Tuning an antibody against a Duganella toxin

The starting design is an antibody Fv that sets loops from both chains against the helices and an early strand of its target, a RelE/ParE family toxin from a Duganella type II toxin-antitoxin system.

Target sequence: MTLPITFDPAATADVVDAVHWYEGQRKGLGARFYAEMTRVVKLAAAHPLRYPLTQSDIRRISLHRFPYSIYFRVEPKRLVVLAVFHARRNPSRLTP

Starting design: VH: QVQLQESGPGLVAPSQSLSITCTVSGFSYTLLAVNWVRQPPGKGLEWLGMILPADYINYNSALKSRLSISKDNSKSQVFLKMNSLHTDDTARYYCARFGKTGMGYWGQGTTVTVSS VL: DIVLTQSPASLSASVGETVTITCRASGNVYNRLAWYQQKQGKSPQLLVYYASKLADGVPSRFSGSGSGTQYSLKINSLQPDDFGSYYCQHDIHSITFGGGTKLEIK

Numbering runs sequentially along each chain, with no antibody scheme. Heavy-chain Met50, Leu52 and Tyr56 together cover target Ile5, Phe7, Pro9 and Thr12, while light-chain Arg32 forms a salt bridge with target Asp14. All structures and outcomes here are computed predictions, untested by experiment. Each new design alters the best so far, called the working design, and its mutations carry forward only if it improves on it.

Does heavy-chain Leu52→His + Asn58→Lys with light-chain Arg32→Pro help or hurt binding?

Result: It is predicted to hurt badly. No reliable pose emerges. The original residues provided packing and a backbone hydrogen bond at target Phe7, plus the salt bridge, and losing any could matter.

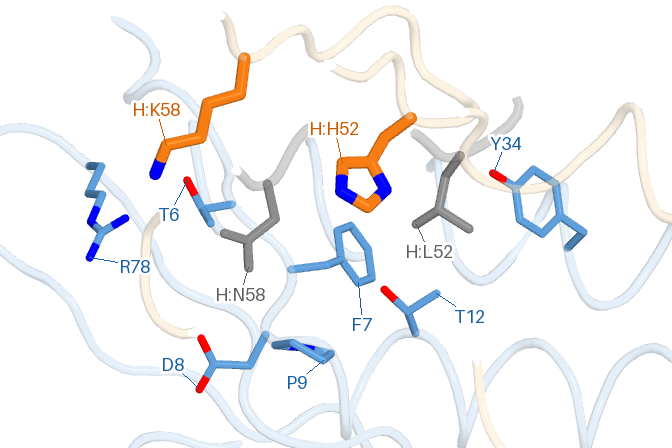
Heavy-chain Leu52→His + Asn58→Lys near target Phe7 and Thr12, with old side chains gray, new ones orange and target residues blue. Dashes in these pictures mark polar contacts in a single prediction; a bond that most other predictions lack is treated as absent in the text.

Would switching to heavy-chain Ala33→Asp + Ala54→Phe + Lys100→Arg with light-chain Tyr30→Asn improve the design?

Result: No, a large setback is predicted. The antibody's placement becomes uncertain. Charge near target Val16 or a rigid ring beside target Tyr34 may fit poorly.

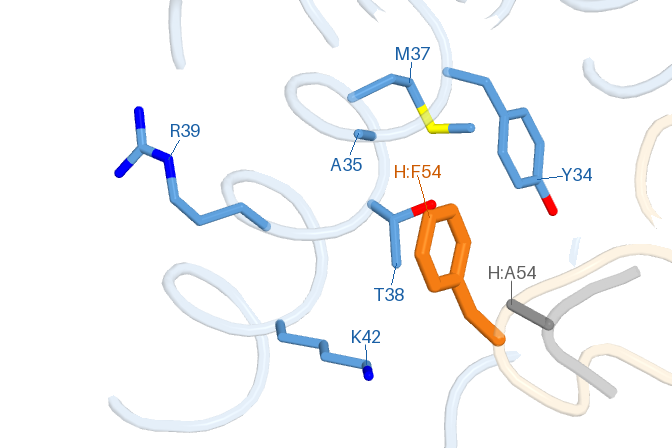
Heavy-chain Ala54→Phe, overlaid on the earlier pose, near target Tyr34 and Thr38.

True or false: heavy-chain Lys100→Arg with light-chain Arg32→Glu + His93→Gln would outperform the working design?

Result: False, it is expected to fall far short. Heavy-chain Arg100 gains salt bridges to target Asp14 and Asp17, but the mutated light-chain positions lose their bonds to target Asp8, Ala10 and Asp14. The pose shifts and heavy-chain packing thins, so the losses apparently dominate.

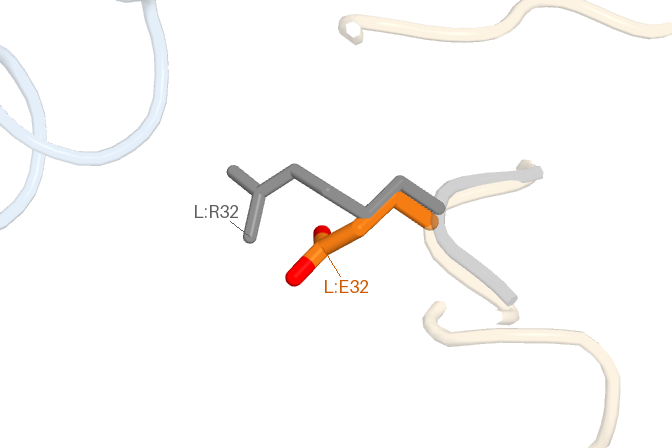
Light-chain Arg32→Glu, with the old binder overlaid on the new pose.

Would heavy-chain Leu32→Tyr compromise the antibody's hold?

Result: Unlikely; the predicted hold stays about the same. The leucine had no steady contact, whereas tyrosine rests against target Val16 and hydrogen-bonds to target His20. Added contacts need not bring a benefit.

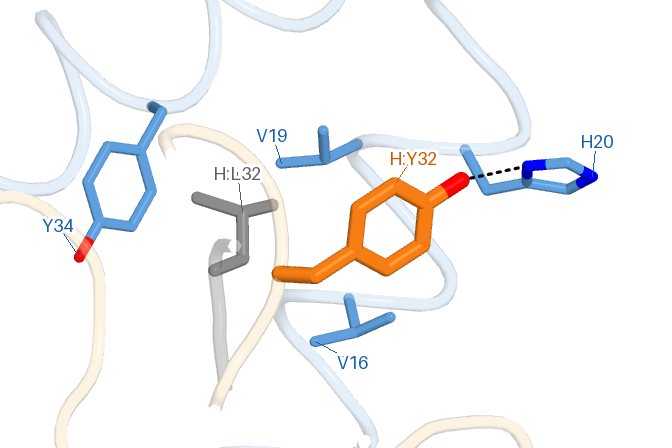
Heavy-chain Leu32→Tyr beside target Val16 and His20.

Is binding enhanced by heavy-chain Tyr29→Leu + Ala54→Ser with light-chain Val29→Ile + Asp91→Tyr?

Result: No, predicted binding is greatly diminished. Light-chain Tyr91 adds packing on target Pro9, but light-chain Arg32 leaves target Ala10, perhaps crowded out by the ring. Heavy-chain Ser54 adds a hydrogen bond to target Tyr34, while heavy-chain position 29 loses target Ala31.

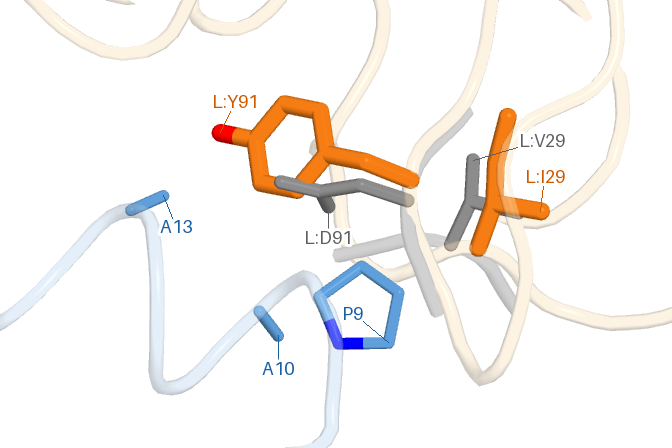
Light-chain Asp91→Tyr + Val29→Ile, with target Pro9 and Ala10.

Does heavy-chain Tyr29→Phe + Met50→Arg + Phe98→Leu with light-chain His93→Lys help or hurt?

Result: It hurts predicted binding severely. No dependable pose is found. Heavy-chain Met50 lay against target Pro9 and Thr12, where burying arginine's charge could be costly.

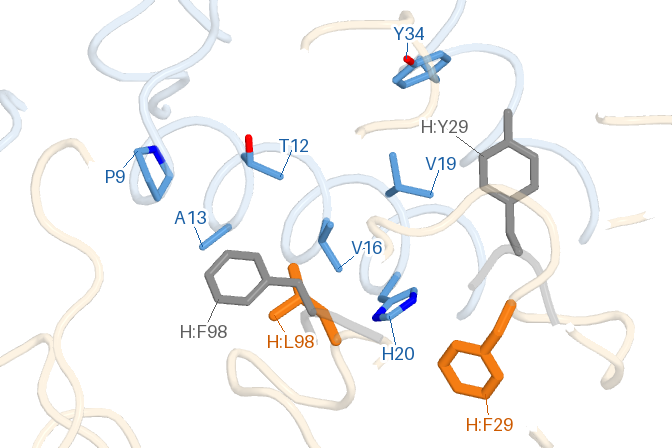
Heavy-chain Phe98→Leu + Tyr29→Phe, overlaid on the earlier pose, with target Thr12, Ala13 and Tyr34.

Would heavy-chain Tyr29→Leu + Thr30→Leu + Leu52→Ile with light-chain Ser94→Ala be an improvement?

Result: No, the prediction is a sideways move. Heavy-chain Ile52 preserves leucine's packing against target Phe7 and Thr12, as suits a similar hydrophobic side chain. Heavy-chain position 29 again loses target Ala31, so that contact seems dispensable here.

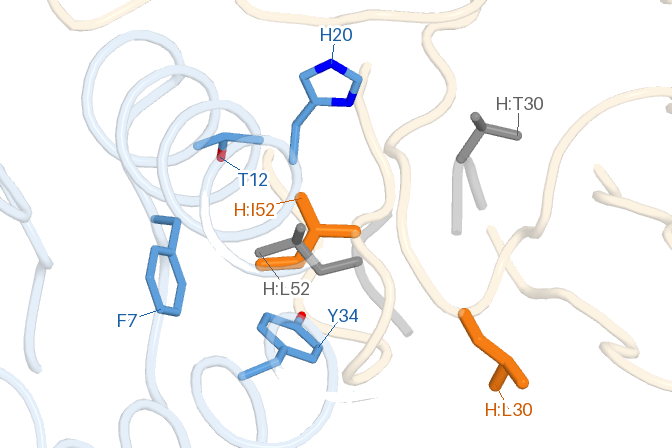
Heavy-chain Leu52→Ile + Thr30→Leu, with target Phe7, Thr12 and Tyr34.

True or false: heavy-chain Ala54→Met + Ile57→Val with light-chain Asp91→Ser + His93→Gln would outperform the working design?

Result: True, it is predicted to bind better and becomes the working design. In a shifted pose, heavy-chain Met54 keeps alanine's backbone hydrogen bond to target Tyr34 and reaches target Ile5, Phe7, Thr38 and Lys42. A long, flexible side chain plausibly suits this largely nonpolar patch. Light-chain Ser91 adds contact with target Pro9 and removes a negative charge near an acidic stretch of the target. No single mutation can take the credit.

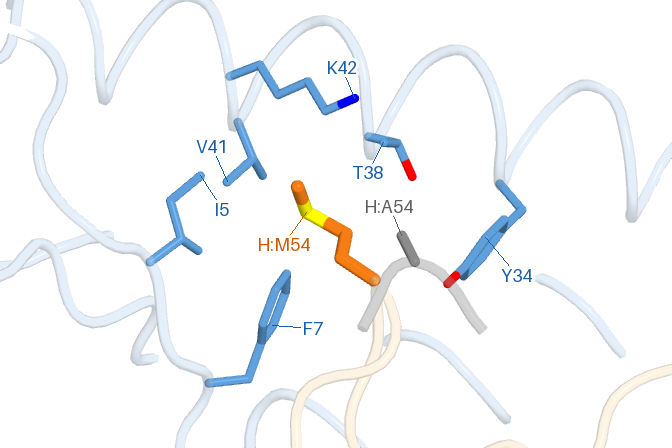
Heavy-chain Ala54→Met among target Phe7, Tyr34, Thr38 and Lys42.

Would heavy-chain Pro53→Trp compromise the hold?

Result: Yes, the modelled hold weakens sharply. Proline nestled among target Phe7, Thr12, Val15 and Tyr34; tryptophan keeps only the last. Neighboring heavy-chain Met54 loses some packing and its backbone hydrogen bond, suggesting that the large ring displaces the loop.

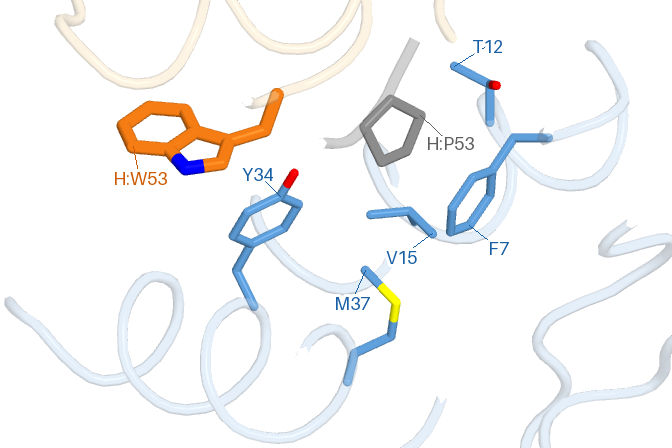
Heavy-chain Pro53→Trp, with target Phe7, Val15 and Tyr34.

Is binding enhanced by heavy-chain Leu52→Arg + Tyr56→Phe + Phe98→Arg?

Result: No, computed binding falls steeply. The complex has no trustworthy arrangement. The arginines replace hydrophobic residues near target Phe7 and Pro9, surfaces probably ill suited to charge.

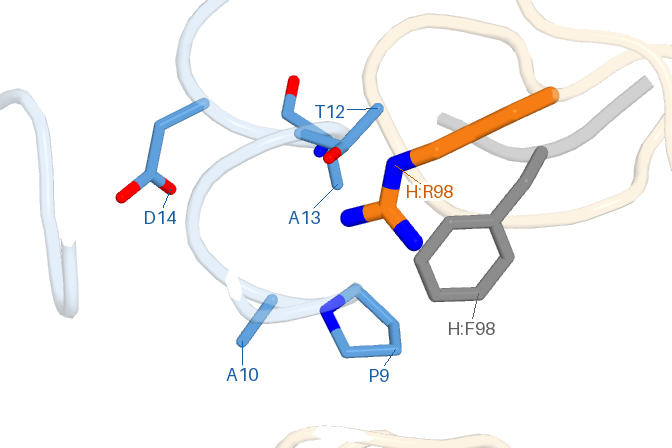
Heavy-chain Phe98→Arg, overlaid on the earlier pose, near target Pro9 and Ala13.

Does heavy-chain Thr30→Ala help or hurt?

Result: It helps predicted binding and joins the working design. Neither residue steadily touches the target. Heavy-chain Met54 trades target Ile5 for Val41, but the contacts do not clearly explain the gain.

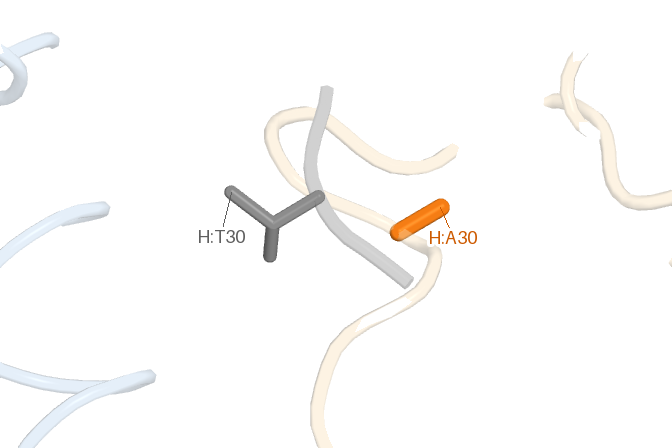
Heavy-chain Thr30→Ala, with the old binder overlaid on the new pose.

Would adopting heavy-chain Leu32→Arg with light-chain Ser94→Ile + Ile95→Trp improve matters?

Result: No, a major setback is predicted. No convincing pose remains. Heavy-chain Leu32 sat against target Val16 and light-chain Ile95 against target Pro9, so added charge or bulk may spoil these nonpolar contacts.

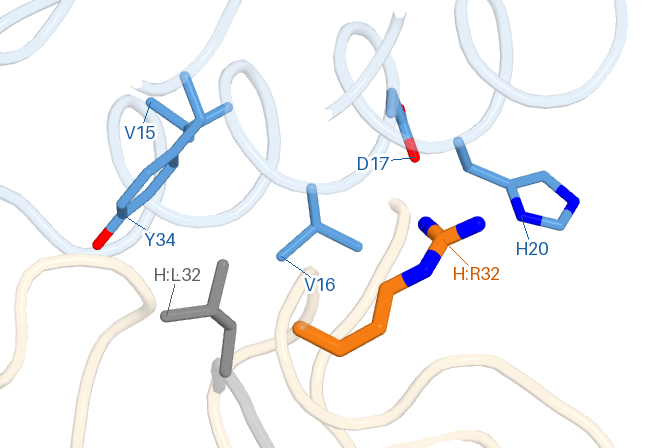
Heavy-chain Leu32→Arg, overlaid on the earlier pose, near target Val16 and His20.

True or false: heavy-chain Tyr56→Glu + Arg97→Gly with light-chain Tyr30→His + Ser94→Ala would beat the working design?

Result: False, it is expected to do far worse. Heavy-chain Glu56 only grazes target Ile5, where the ring had packed, and light-chain position 30 loses target Thr95. Glycine might also loosen the third heavy-chain loop.

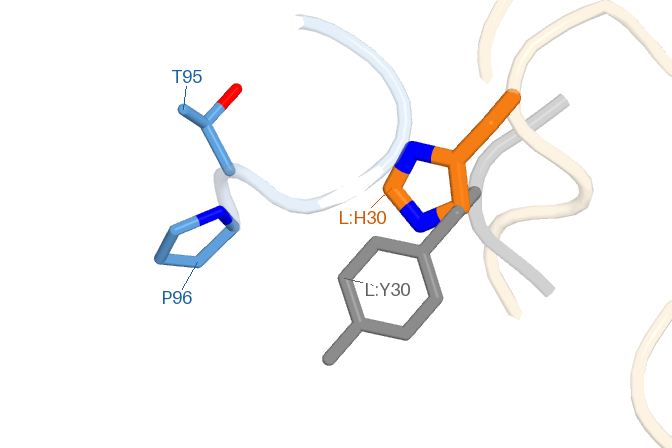
Light-chain Tyr30→His beside target Thr95 and Pro96.

Would heavy-chain Leu52→Asn compromise the hold?

Result: Yes, the predicted hold weakens. Asparagine hydrogen-bonds to target Thr12 but gives up leucine's contact with target Phe7, and heavy-chain Pro53 slips off target Phe7, Thr12 and Val15. The new bond apparently cannot repay the lost packing.

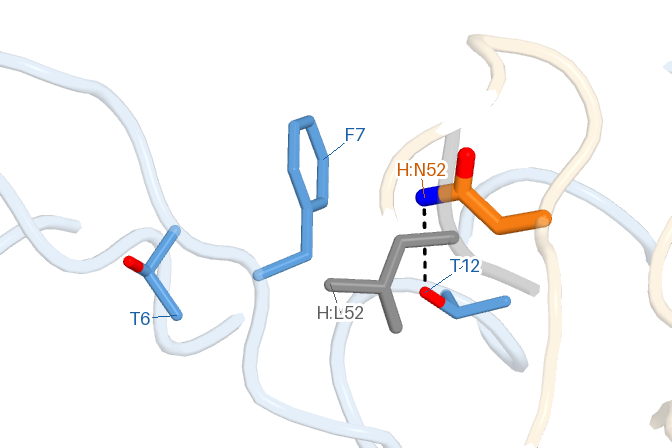
Heavy-chain Leu52→Asn beside target Phe7 and Thr12.

Is binding enhanced by heavy-chain Tyr56→Phe with light-chain Tyr30→Lys + Gln93→Ile?

Result: Yes, predicted binding is enhanced, and all three carry forward. Light-chain Ile93 retains the backbone hydrogen bond to target Asp8 and adds packing there. Heavy-chain Phe56 still covers target Ile5 without the hydroxyl, while light-chain Lys30 lets go of target Thr95 and Pro96. The new packing may help, though its effect is not isolated.

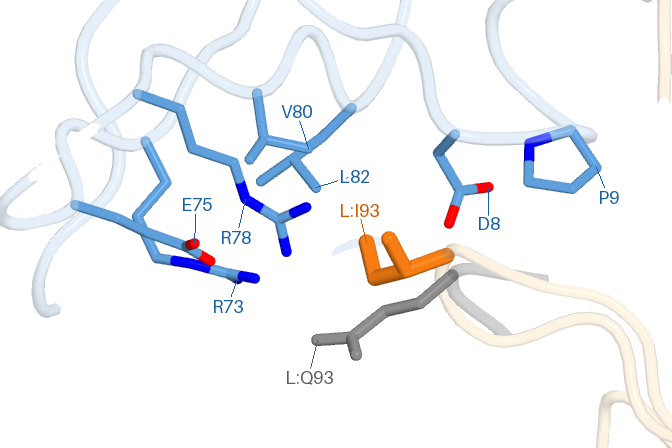
Light-chain Gln93→Ile, with target Asp8, Pro9 and Val80.

Does heavy-chain Leu32→Tyr + Met54→Leu + Thr101→Ser with light-chain Ile93→His help or hurt?

Result: It is predicted to hurt greatly. The pose shifts, and heavy-chain Leu54 loses methionine's contacts with target Phe7, Val41 and Lys42, along with the backbone hydrogen bond. Shorter, branched leucine may lack the reach. Light-chain His93 also exchanges packing on target Asp8 for another hydrogen bond, so the cause may be shared.

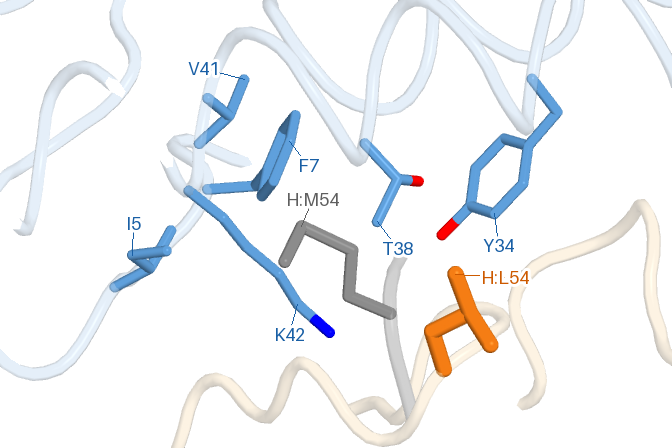
Heavy-chain Met54→Leu, with target Phe7, Tyr34 and Val41.

The best design carries heavy-chain Thr30→Ala + Ala54→Met + Tyr56→Phe + Ile57→Val and light-chain Tyr30→Lys + Asp91→Ser + His93→Ile. It is predicted to bind far better than the start, with a confidently modelled interface.

Final design: VH: QVQLQESGPGLVAPSQSLSITCTVSGFSYALLAVNWVRQPPGKGLEWLGMILPMDFVNYNSALKSRLSISKDNSKSQVFLKMNSLHTDDTARYYCARFGKTGMGYWGQGTTVTVSS VL: DIVLTQSPASLSASVGETVTITCRASGNVKNRLAWYQQKQGKSPQLLVYYASKLADGVPSRFSGSGSGTQYSLKINSLQPDDFGSYYCQHSIISITFGGGTKLEIK

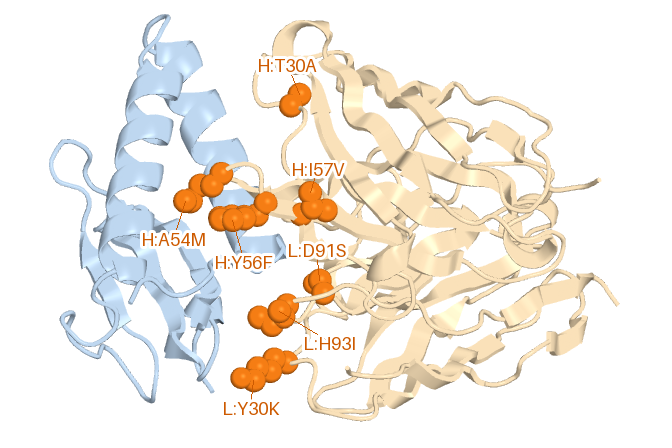
The final complex, with the target pale blue, the binder pale orange and side chains that differ from the start as orange spheres.

Against this target, the predictions favor a close, mostly hydrophobic fit centered on the second heavy-chain loop. That loop prefers leucine or isoleucine at 52 against target Phe7 and compact proline at 53. Evidence from combined mutations adds flexible methionine at heavy-chain 54, reaching toward target Val41, and an aromatic ring at heavy-chain 56 over target Ile5.

Around target Pro9, the favored design keeps heavy-chain Met50 and Phe98 and light-chain Ile95, with a small serine at light-chain 91. Light-chain Ile93 packs against target Asp8, which now pairs with the positive light-chain Arg32. Heavy-chain Phe27, Tyr29 and Leu32 cover the helical surface around target Val16 and Val19, and alanine is preferred to threonine at heavy-chain 30.

The predictions discourage bulk at heavy-chain 53 and trading packing for a hydrogen bond at heavy-chain 52. Less directly, they also argue against replacing light-chain Arg32 or putting charge on the nonpolar contacts.